# Fitting a minibinder to a charged face of an HNH domain protein

A surface crowded with charges is an awkward place to bind. Any polar group that a binder covers gives up its water and needs a partner in return, and an arginine reaching for an acid may find another arginine next door. The site on this bacterial HNH domain-containing protein poses that problem, mixing acidic and basic side chains with exposed backbone and scattered hydrophobic groups.

Target sequence: MAKRKKSLKTKLKIKAITLAKLRAKERDGYICQKCDKEVSGRNCHGSHVIPVSQDGRLACDVLNIKAMCTHCHMFWWHKDPLAAQPWFKSKFPERWKYLQKERINNLKKGAIQISFYEQILEELDT

Starting binder, 66 residues: MPRVSEAQKDEIARRIKRIQGWGQSLDGGPSRAERIRQIKNLARQKFKNLRLTEADLEAIARRVLR

Modelled complex:
Amino acid sequence: MAKRKKSLKTKLKIKAITLAKLRAKERDGYICQKCDKEVSGRNCHGSHVIPVSQDGRLACDVLNIKAMCTHCHMFWWHKDPLAAQPWFKSKFPERWKYLQKERINNLKKGAIQISFYEQILEELDT
Amino acid sequence: MPRVSEAQKDEIARRIKRIQGWGQSLDGGPSRAERIRQIKNLARQKFKNLRLTEADLEAIARRVLR
Repeated sequence: MAKRKKSLKTKLKIKAITLAKLRAKERDGYICQKCDKEVSGRNCHGSHVIPVSQDGRLACDVLNIKAMCTHCHMFWWHKDPLAAQPWFKSKFPERWKYLQKERINNLKKGAIQISFYEQILEELDT
Repeated sequence: MPRVSEAQKDEIARRIKRIQGWGQSLDGGPSRAERIRQIKNLARQKFKNLRLTEADLEAIARRVLR
């Protein structure tokens, strides 16, 4: 099956999200924020708080991403959101407030422009 | 194999300090002991090709926190 050509916007979106996940894992020192284990690089997940499907701008926001080991990410965060979301609010109350405010503000904005992703990539480049 | 220089440790510390500034100001950040642990584990993984010794990791963590 021939693949459709990805748009420049989609390519930049993927790059921006990938870089934001990397910066969040580095910010957290590759330590799972739930169970406190030191996690090898490939087994450390950049786990979104507000899902990508709910807010494409927050998908690239390092404050919306936390490091999690595979077990906590796959078998707790995704499997039991009614427990996991209050845990995040309790542990990171100011990040939680920021994310709720930004999610509401982002509902007022139009389509994400290519320049948004370019700015994220430049900002997160170290 | 050449040892990691003081200048290299300074550059690593500057890069880690910039990276770990993301988000910490909103919730006060981790304890000093946890910050040291985060810095050392990050340095091990991000700069694994440099064969950082435990002494190098301690020096880097100290520079980040100063």

All structures here are computed, and whether a mutation helps or hurts binding is a prediction that no measurement has confirmed.

The binder meets the target with two helices and the loop between them. Each round mutates the parent sequence, meaning the best binder so far, and is compared with it.

## The loop and its flanking helices

Round 1 tries L26D, and predicted binding is much weaker. In the parent sequence, the binder's loop residue Leu26 nestles against the target's Leu63, Arg95 and Tyr98. The aspartate variant yields no reliable complex. Although Arg95 offers an opposite charge, this spot seems to call for a nonpolar side chain.

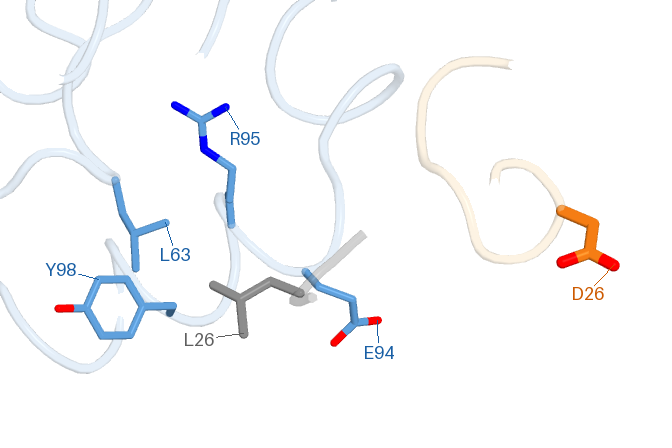
L26D overlaid on the parent pose near Leu63, Arg95 and Tyr98, with the old side chain gray, the new one orange and target residues blue. Each close-up shows one of several predicted models, with close polar atoms joined by dashes; the discussion ignores those that don't recur across predictions.

Round 2 combines I19K, L26Y and Q38N, and is predicted to bind far worse. The binder's Ile19 originally lies against the target's Glu26, and its Gln38 against Asp28, Gly29 and Ile31. No convincing arrangement emerges for the variant. Tyrosine may be too large for the leucine's place, but any of the three mutations could be responsible.

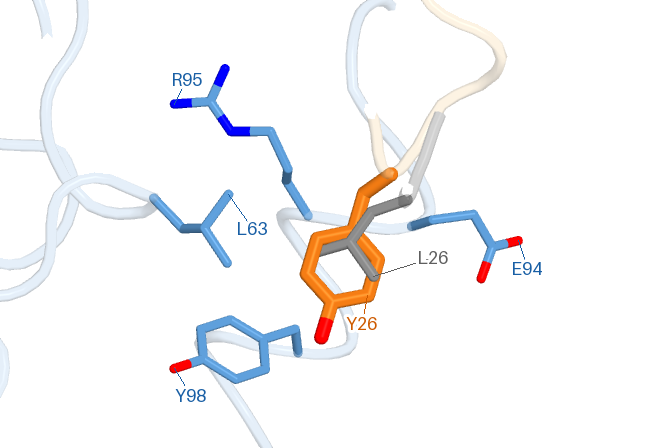
L26Y beside the target's Leu63, Glu94, Arg95 and Tyr98.

In round 3, R37F is computed to be unfavorable. From helix 2, the binder's Arg37 forms salt bridges with the target's Asp36 and Glu38, hydrogen-bonds to the Asp36 backbone and leans on Ile31. Phenylalanine keeps only the Ile31 contact, suggesting that the charged tip is what makes arginine valuable here.

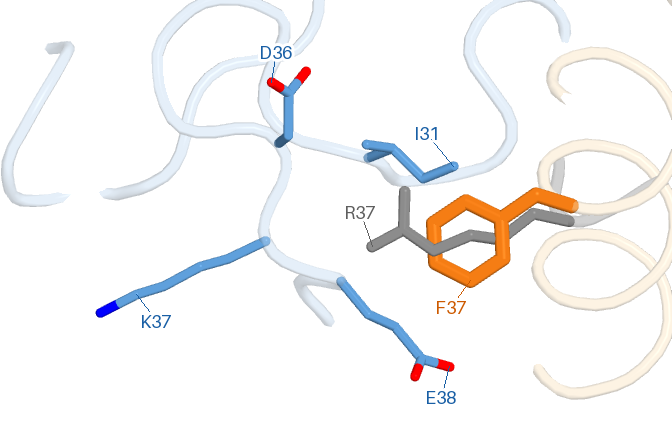
R37F with the target's Ile31, Asp36 and Glu38.

Round 4 brings W22Y, L42Y and Q45W, and the modelled interaction gets much weaker. Before the change, the binder's Trp22 rests on the target's Glu123 and Leu124, its Leu42 on Glu26 and Tyr30, and its Gln45 hydrogen-bonds to the backbone of Val39 and Gly41. The variant has no dependable placement. Two larger rings on helix 2 may crowd the interface, though neither is tested alone.

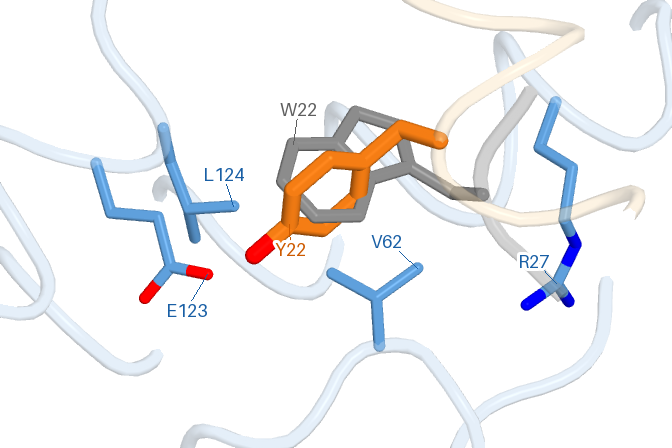
W22Y overlaid on the parent pose near the target's Val62, Glu123 and Leu124.

Round 5, D27A, is far inferior by the score. The binder's loop residue Asp27 touches the target's Phe92 and hydrogen-bonds to the backbone of Glu94 and Arg95. A carboxylate is well suited to capping the free NH groups at the start of a helix like this one. Alanine cannot do so, which probably explains why the model finds no credible complex.

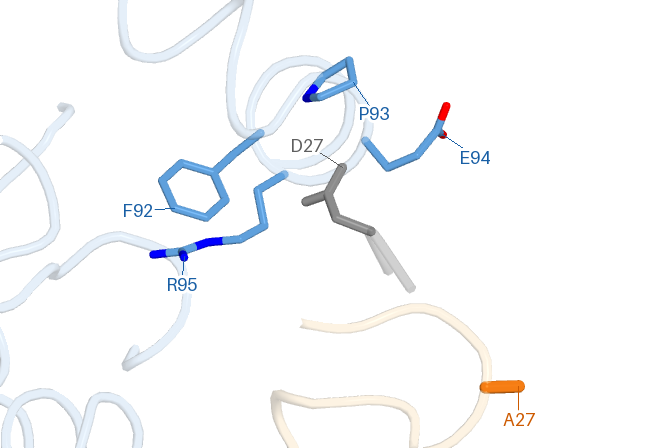
D27A overlaid on the parent pose near the target's Phe92, Pro93, Glu94 and Arg95.

## Around the target's Arg27 and Asp28

With Q38R in round 6, predicted binding is stronger. Like the glutamine, the binder's new arginine lies against the target's Asp28 and Gly29. It gives up Ile31 but adds a salt bridge to Asp28, the likely source of the gain. The binder's Ile19 also reaches the target's Thr126. This variant becomes the parent sequence.

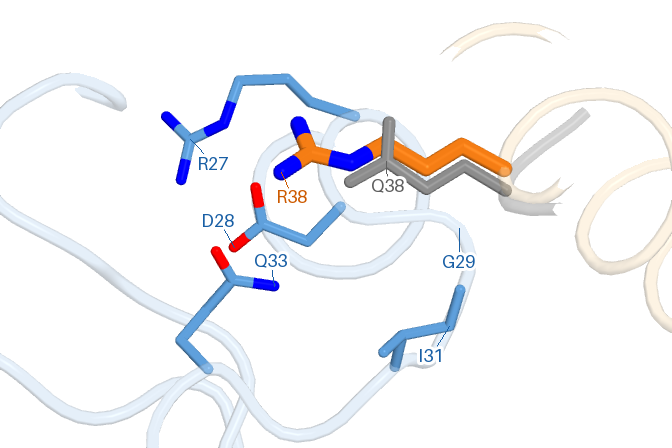
Q38R with the target's Asp28, Gly29, Ile31 and Gln33.

Round 7 makes Q24L, which is predicted to bind worse. The binder's loop residue Gln24 only grazes the target's Leu63, and leucine finds no lasting partner. Elsewhere, the binder's Ile19 loses Thr126 while its Gln20 gains a hydrogen bond to the target's Arg27 backbone. These small shifts do not clearly explain the result.

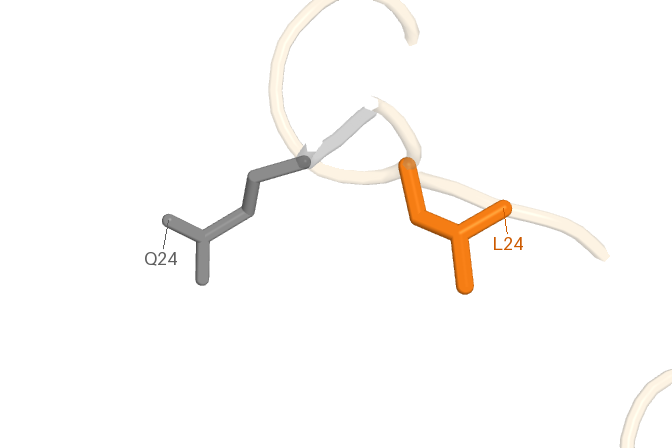
Q24L, with no target residue close enough to draw.

Round 8 joins D27E, R38A and N41L, and is computed to be strongly unfavorable. No trustworthy complex remains. Glutamate lengthens the loop's capping side chain, alanine cannot pair with the target's Asp28, and leucine lacks the amide of the binder's Asn41, which hydrogen-bonds to the target's Gly29 and Tyr30 backbone. Each could contribute.

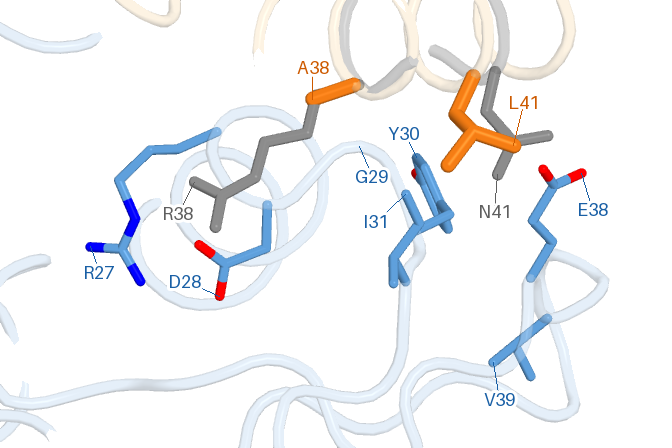
R38A and N41L overlaid on the parent pose near the target's Asp28, Gly29 and Tyr30.

In round 9, I19L, R38Q and L42A leave predicted binding about the same. On helix 1, Leu19 adds the target's Arg23 and Arg27 to isoleucine's contacts, while on helix 2, Gln38 and Ala42 merely brush the surface. The binder's Lys46 gains a hydrogen bond to the target's Thr126 backbone. These gains may offset the lost Asp28 salt bridge. The parent sequence stays.

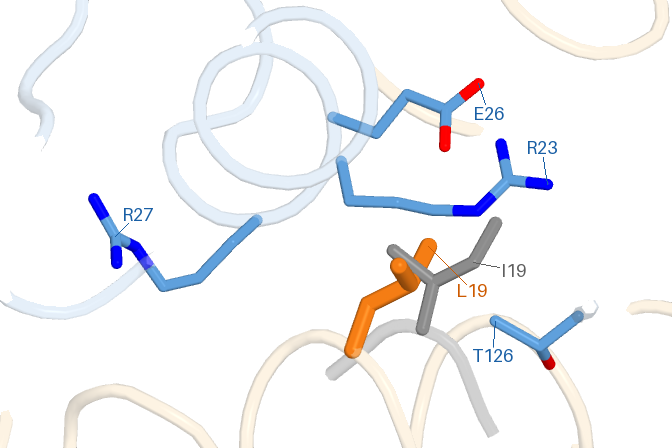
I19L among the target's Arg23, Glu26, Arg27 and Thr126.

## Along the target's Glu26 and Tyr30

Round 10 introduces G23A, L42T and K46R, and the modelled interaction gets stronger. On helix 1, Ala23 settles against the target's Arg27, which glycine hardly reaches. On helix 2, Thr42 gives up leucine's contact with the target's Tyr30 but hydrogen-bonds to the Glu26 backbone. The binder's Arg46 keeps lysine's salt bridge to Glu26, remains near the like-charged Arg23, and adds a hydrogen bond to the Thr126 backbone.

Helix 1 also makes wider contact, although the binder's Gln45 loses its bond to Gly41. The credit cannot be divided among the three mutations, and all enter the parent sequence.

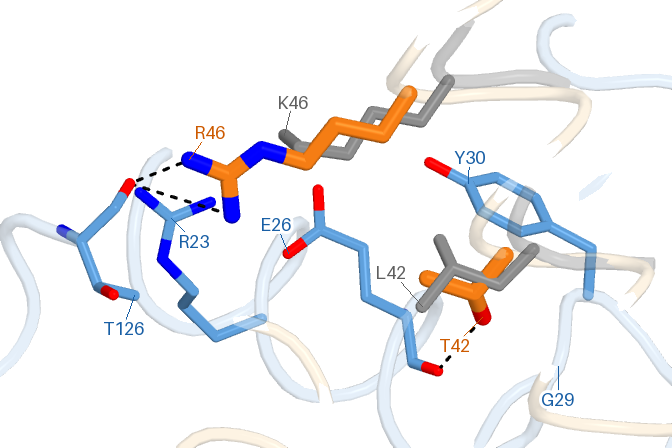
K46R and L42T with the target's Arg23, Glu26, Tyr30 and Thr126.

Round 11, Q45K, is inferior by the score. Lysine still lies on the target's Tyr30 but loses glutamine's hydrogen bond to the Val39 backbone, and the binder's Arg37 loses its salt bridge to Asp36. An amide, which both donates and accepts hydrogen bonds, apparently suits this stretch of backbone better.

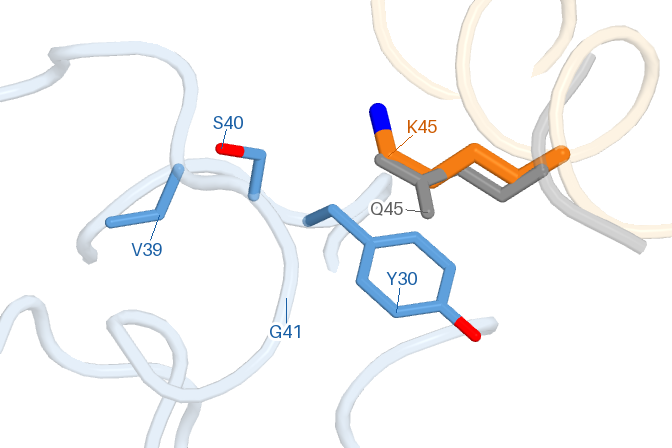
Q45K beside the target's Tyr30, Val39, Ser40 and Gly41.

For R15Q, N41H and T42N in round 12, predicted binding is much weaker. In the parent sequence, the binder's Arg15 touches the target's Thr126, while its Asn41 and Thr42 hydrogen-bond to the backbone of Gly29 and Glu26. The variant cannot be placed reliably. Its replacements are all polar, so reach and shape may matter more than polarity alone.

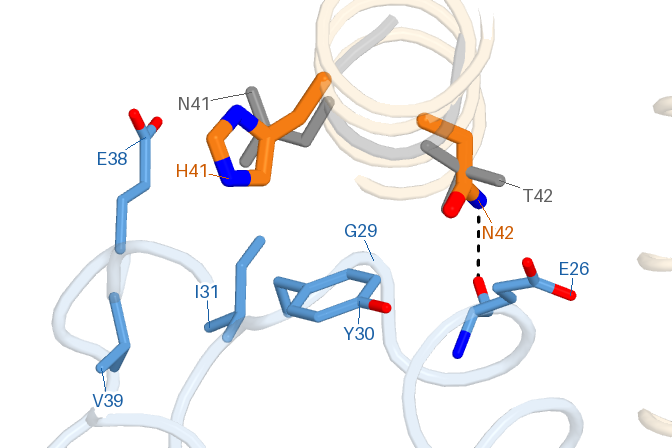
N41H and T42N near the target's Glu26, Gly29 and Tyr30.

Round 13 tests Q20N, W22F and Q45E, together computed to be unfavorable. The binder's Asn20 loses glutamine's faint contacts. Its Phe22 keeps tryptophan's hold on the target's Arg23 and Leu124 but exchanges Val62 for Glu123 and Thr126, and its Glu45 bonds to the Gly41 backbone instead of Val39. The binder's Arg15 and Ile19 both leave Thr126, hinting that helix 1 sits less snugly.

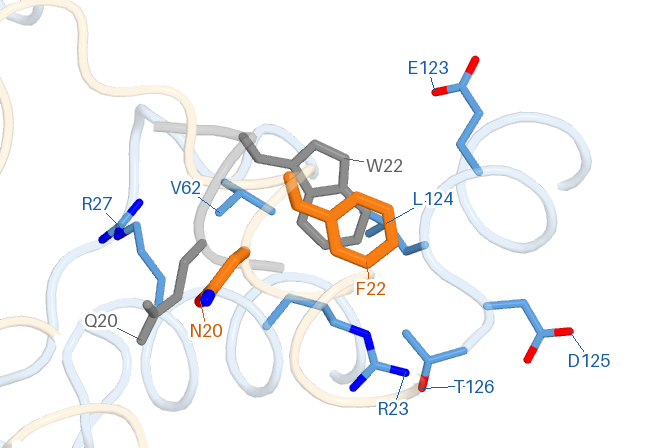
W22F and Q20N with the target's Arg23, Val62, Glu123 and Leu124.

Round 14 carries R38H, T42A and R46Y, and is predicted to bind much worse. The binder's His38 touches only the target's Ile31, losing arginine's links to Asp28 and Gln33. Its Ala42 cannot bond to the Glu26 backbone, and its Tyr46 rests on Leu22 and Glu26 without the salt bridge or the Thr126 hydrogen bond. Nonpolar contact seems a poor trade for this polar network.

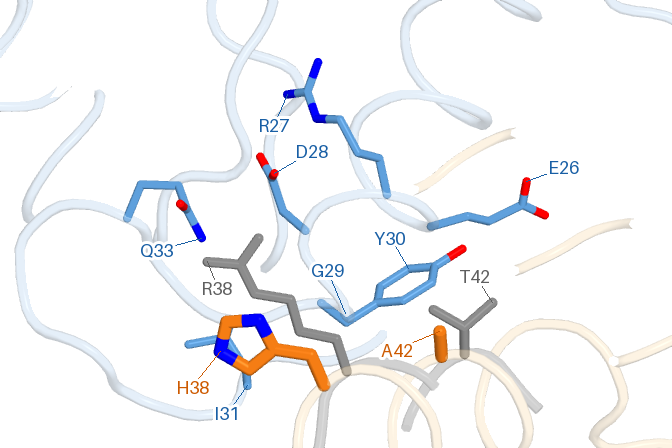
R38H and T42A near the target's Glu26, Asp28, Ile31 and Gln33.

R18A, D27N and R38E make up round 15, where the modelled interaction gets far weaker. No well-defined complex is found. Alanine removes the hydrogen bonds from the binder's Arg18 to the target's Glu123 and Asp125 backbone, asparagine neutralizes the loop's cap, and glutamate would face the like-charged Asp28. All three are plausible causes.

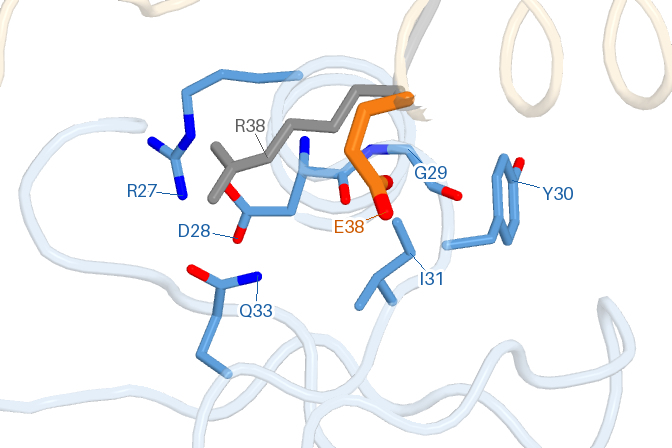
R38E overlaid on the parent pose near the target's Asp28, Gly29 and Gln33.

## Helix 1 and the target's C-terminus

In round 16, R18K is roughly level by the score. Lysine keeps the hydrogen bond to the target's Asp125 backbone but drops arginine's contacts with Glu123 and Thr126, while the binder's Gln20 and Gln45 gain backbone bonds elsewhere. Either long, positive donor appears to serve. The parent sequence keeps arginine.

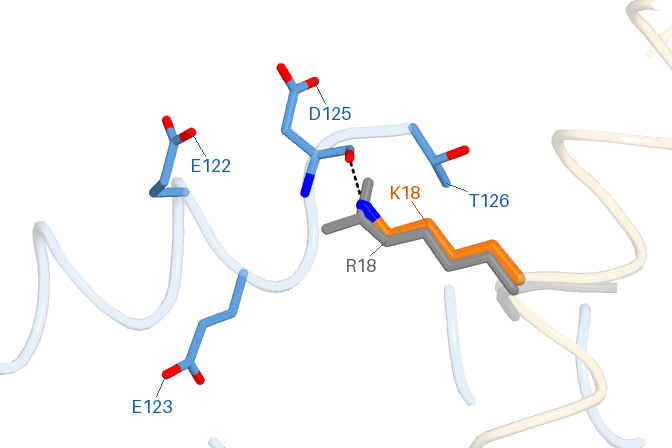
R18K beside the target's Glu123, Asp125 and Thr126.

Round 17 applies Q20K, W22F and Q45N, and is computed to be highly unfavorable. The binder shifts position. Its Lys20 now meets the target's Val62, its Phe22 only skims Arg27, and its Asn45 keeps Tyr30 without bonding to Val39. The binder's Arg18 loses both backbone bonds. Since W22F also appears in round 13 with a smaller penalty, the accompanying mutations probably matter.

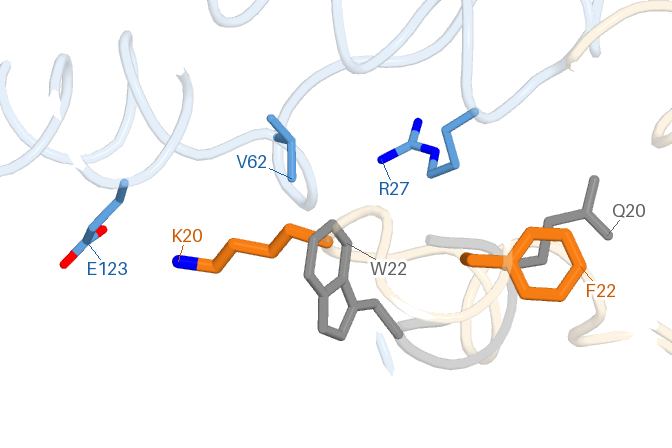
W22F and Q20K near the target's Arg27, Val62 and Glu123, with the parent binder overlaid on the new pose.

With W22V, T42A and Q45R in round 18, predicted binding is far weaker. The binder's Val22 touches only the target's Leu63, abandoning tryptophan's three partners. Ala42 and Arg45 on the binder stay against the target's Glu26 and Tyr30, respectively, but neither bonds to backbone. Both helices seem to loosen, despite new hydrogen bonds from the binder's Gln20.

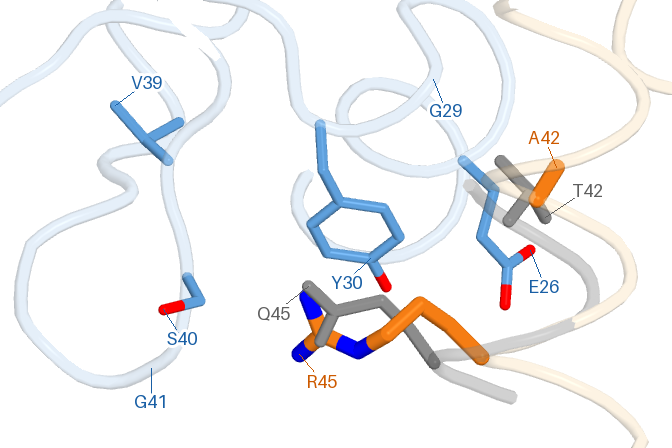
Q45R and T42A with the target's Glu26, Tyr30 and Val39.

Round 19 combines R18I, I19M and E34L, and is predicted to bind far worse. The binder's Ile18 touches the target's Thr126 without arginine's hydrogen bonds, and its Met19 keeps only Glu26. Replacing the binder's Glu34 removes a like charge near the target's Asp36, but leucine scarcely reaches Ile31, and the Asp28 salt bridge disappears too. Any relief from repulsion appears to be outweighed.

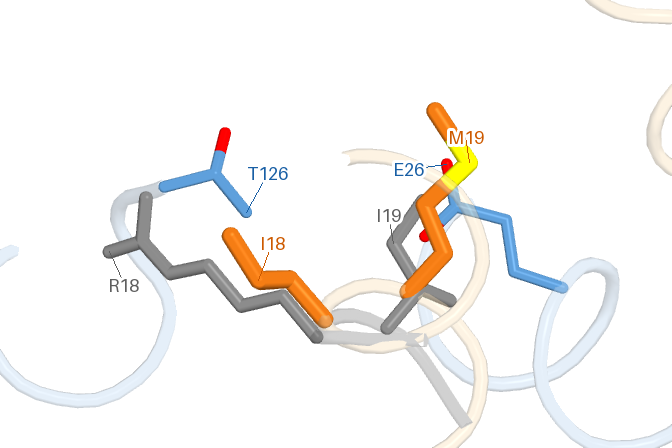
I19M and R18I near the target's Glu26 and Thr126, with the parent binder overlaid on the new pose.

## What this target wants

The best design is the parent sequence from round 10. It carries G23A, Q38R, L42T and K46R, has a confidently modelled interface, and is predicted to bind far better than the starting binder.

Final binder: MPRVSEAQKDEIARRIKRIQGWAQSLDGGPSRAERIRRIKNTARQRFKNLRLTEADLEAIARRVLR

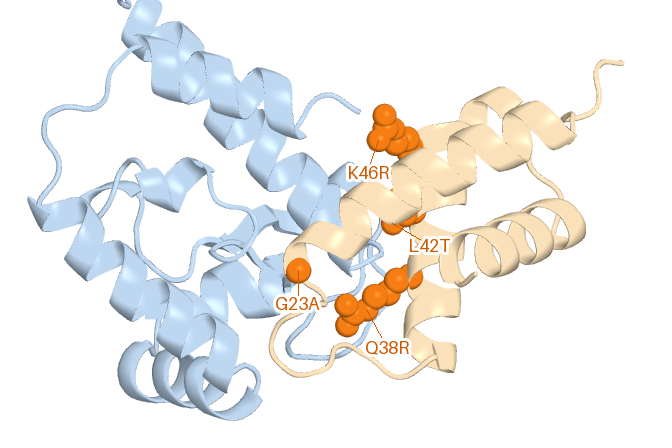
The whole final complex, with the target pale blue, the binder pale orange and the mutated side chains as orange spheres.

In the binder's loop, the predictions favor leucine at 26, against the target's Leu63 and Tyr98, and aspartate at 27, capping the backbone of Glu94 and Arg95. Single mutations at these positions carry large predicted penalties.

On helix 2, they favor arginines at 37 and 38 facing the target's Asp36, Glu38 and Asp28, and a glutamine at 45 that can bond to backbone. Asn41, Thr42 and Arg46 extend the binder's polar network, though their support comes only from combined mutations.

On helix 1, they favor arginine or lysine at 18 for the target's C-terminal backbone. With less certainty, they also favor isoleucine or leucine at 19, tryptophan at 22 and alanine at 23.

The changes to avoid, by these predictions, are an acid at binder position 26, loss of the carboxylate at 27, lysine at 45, and hydrophobic replacements for polar residues such as Arg37 and Gln24.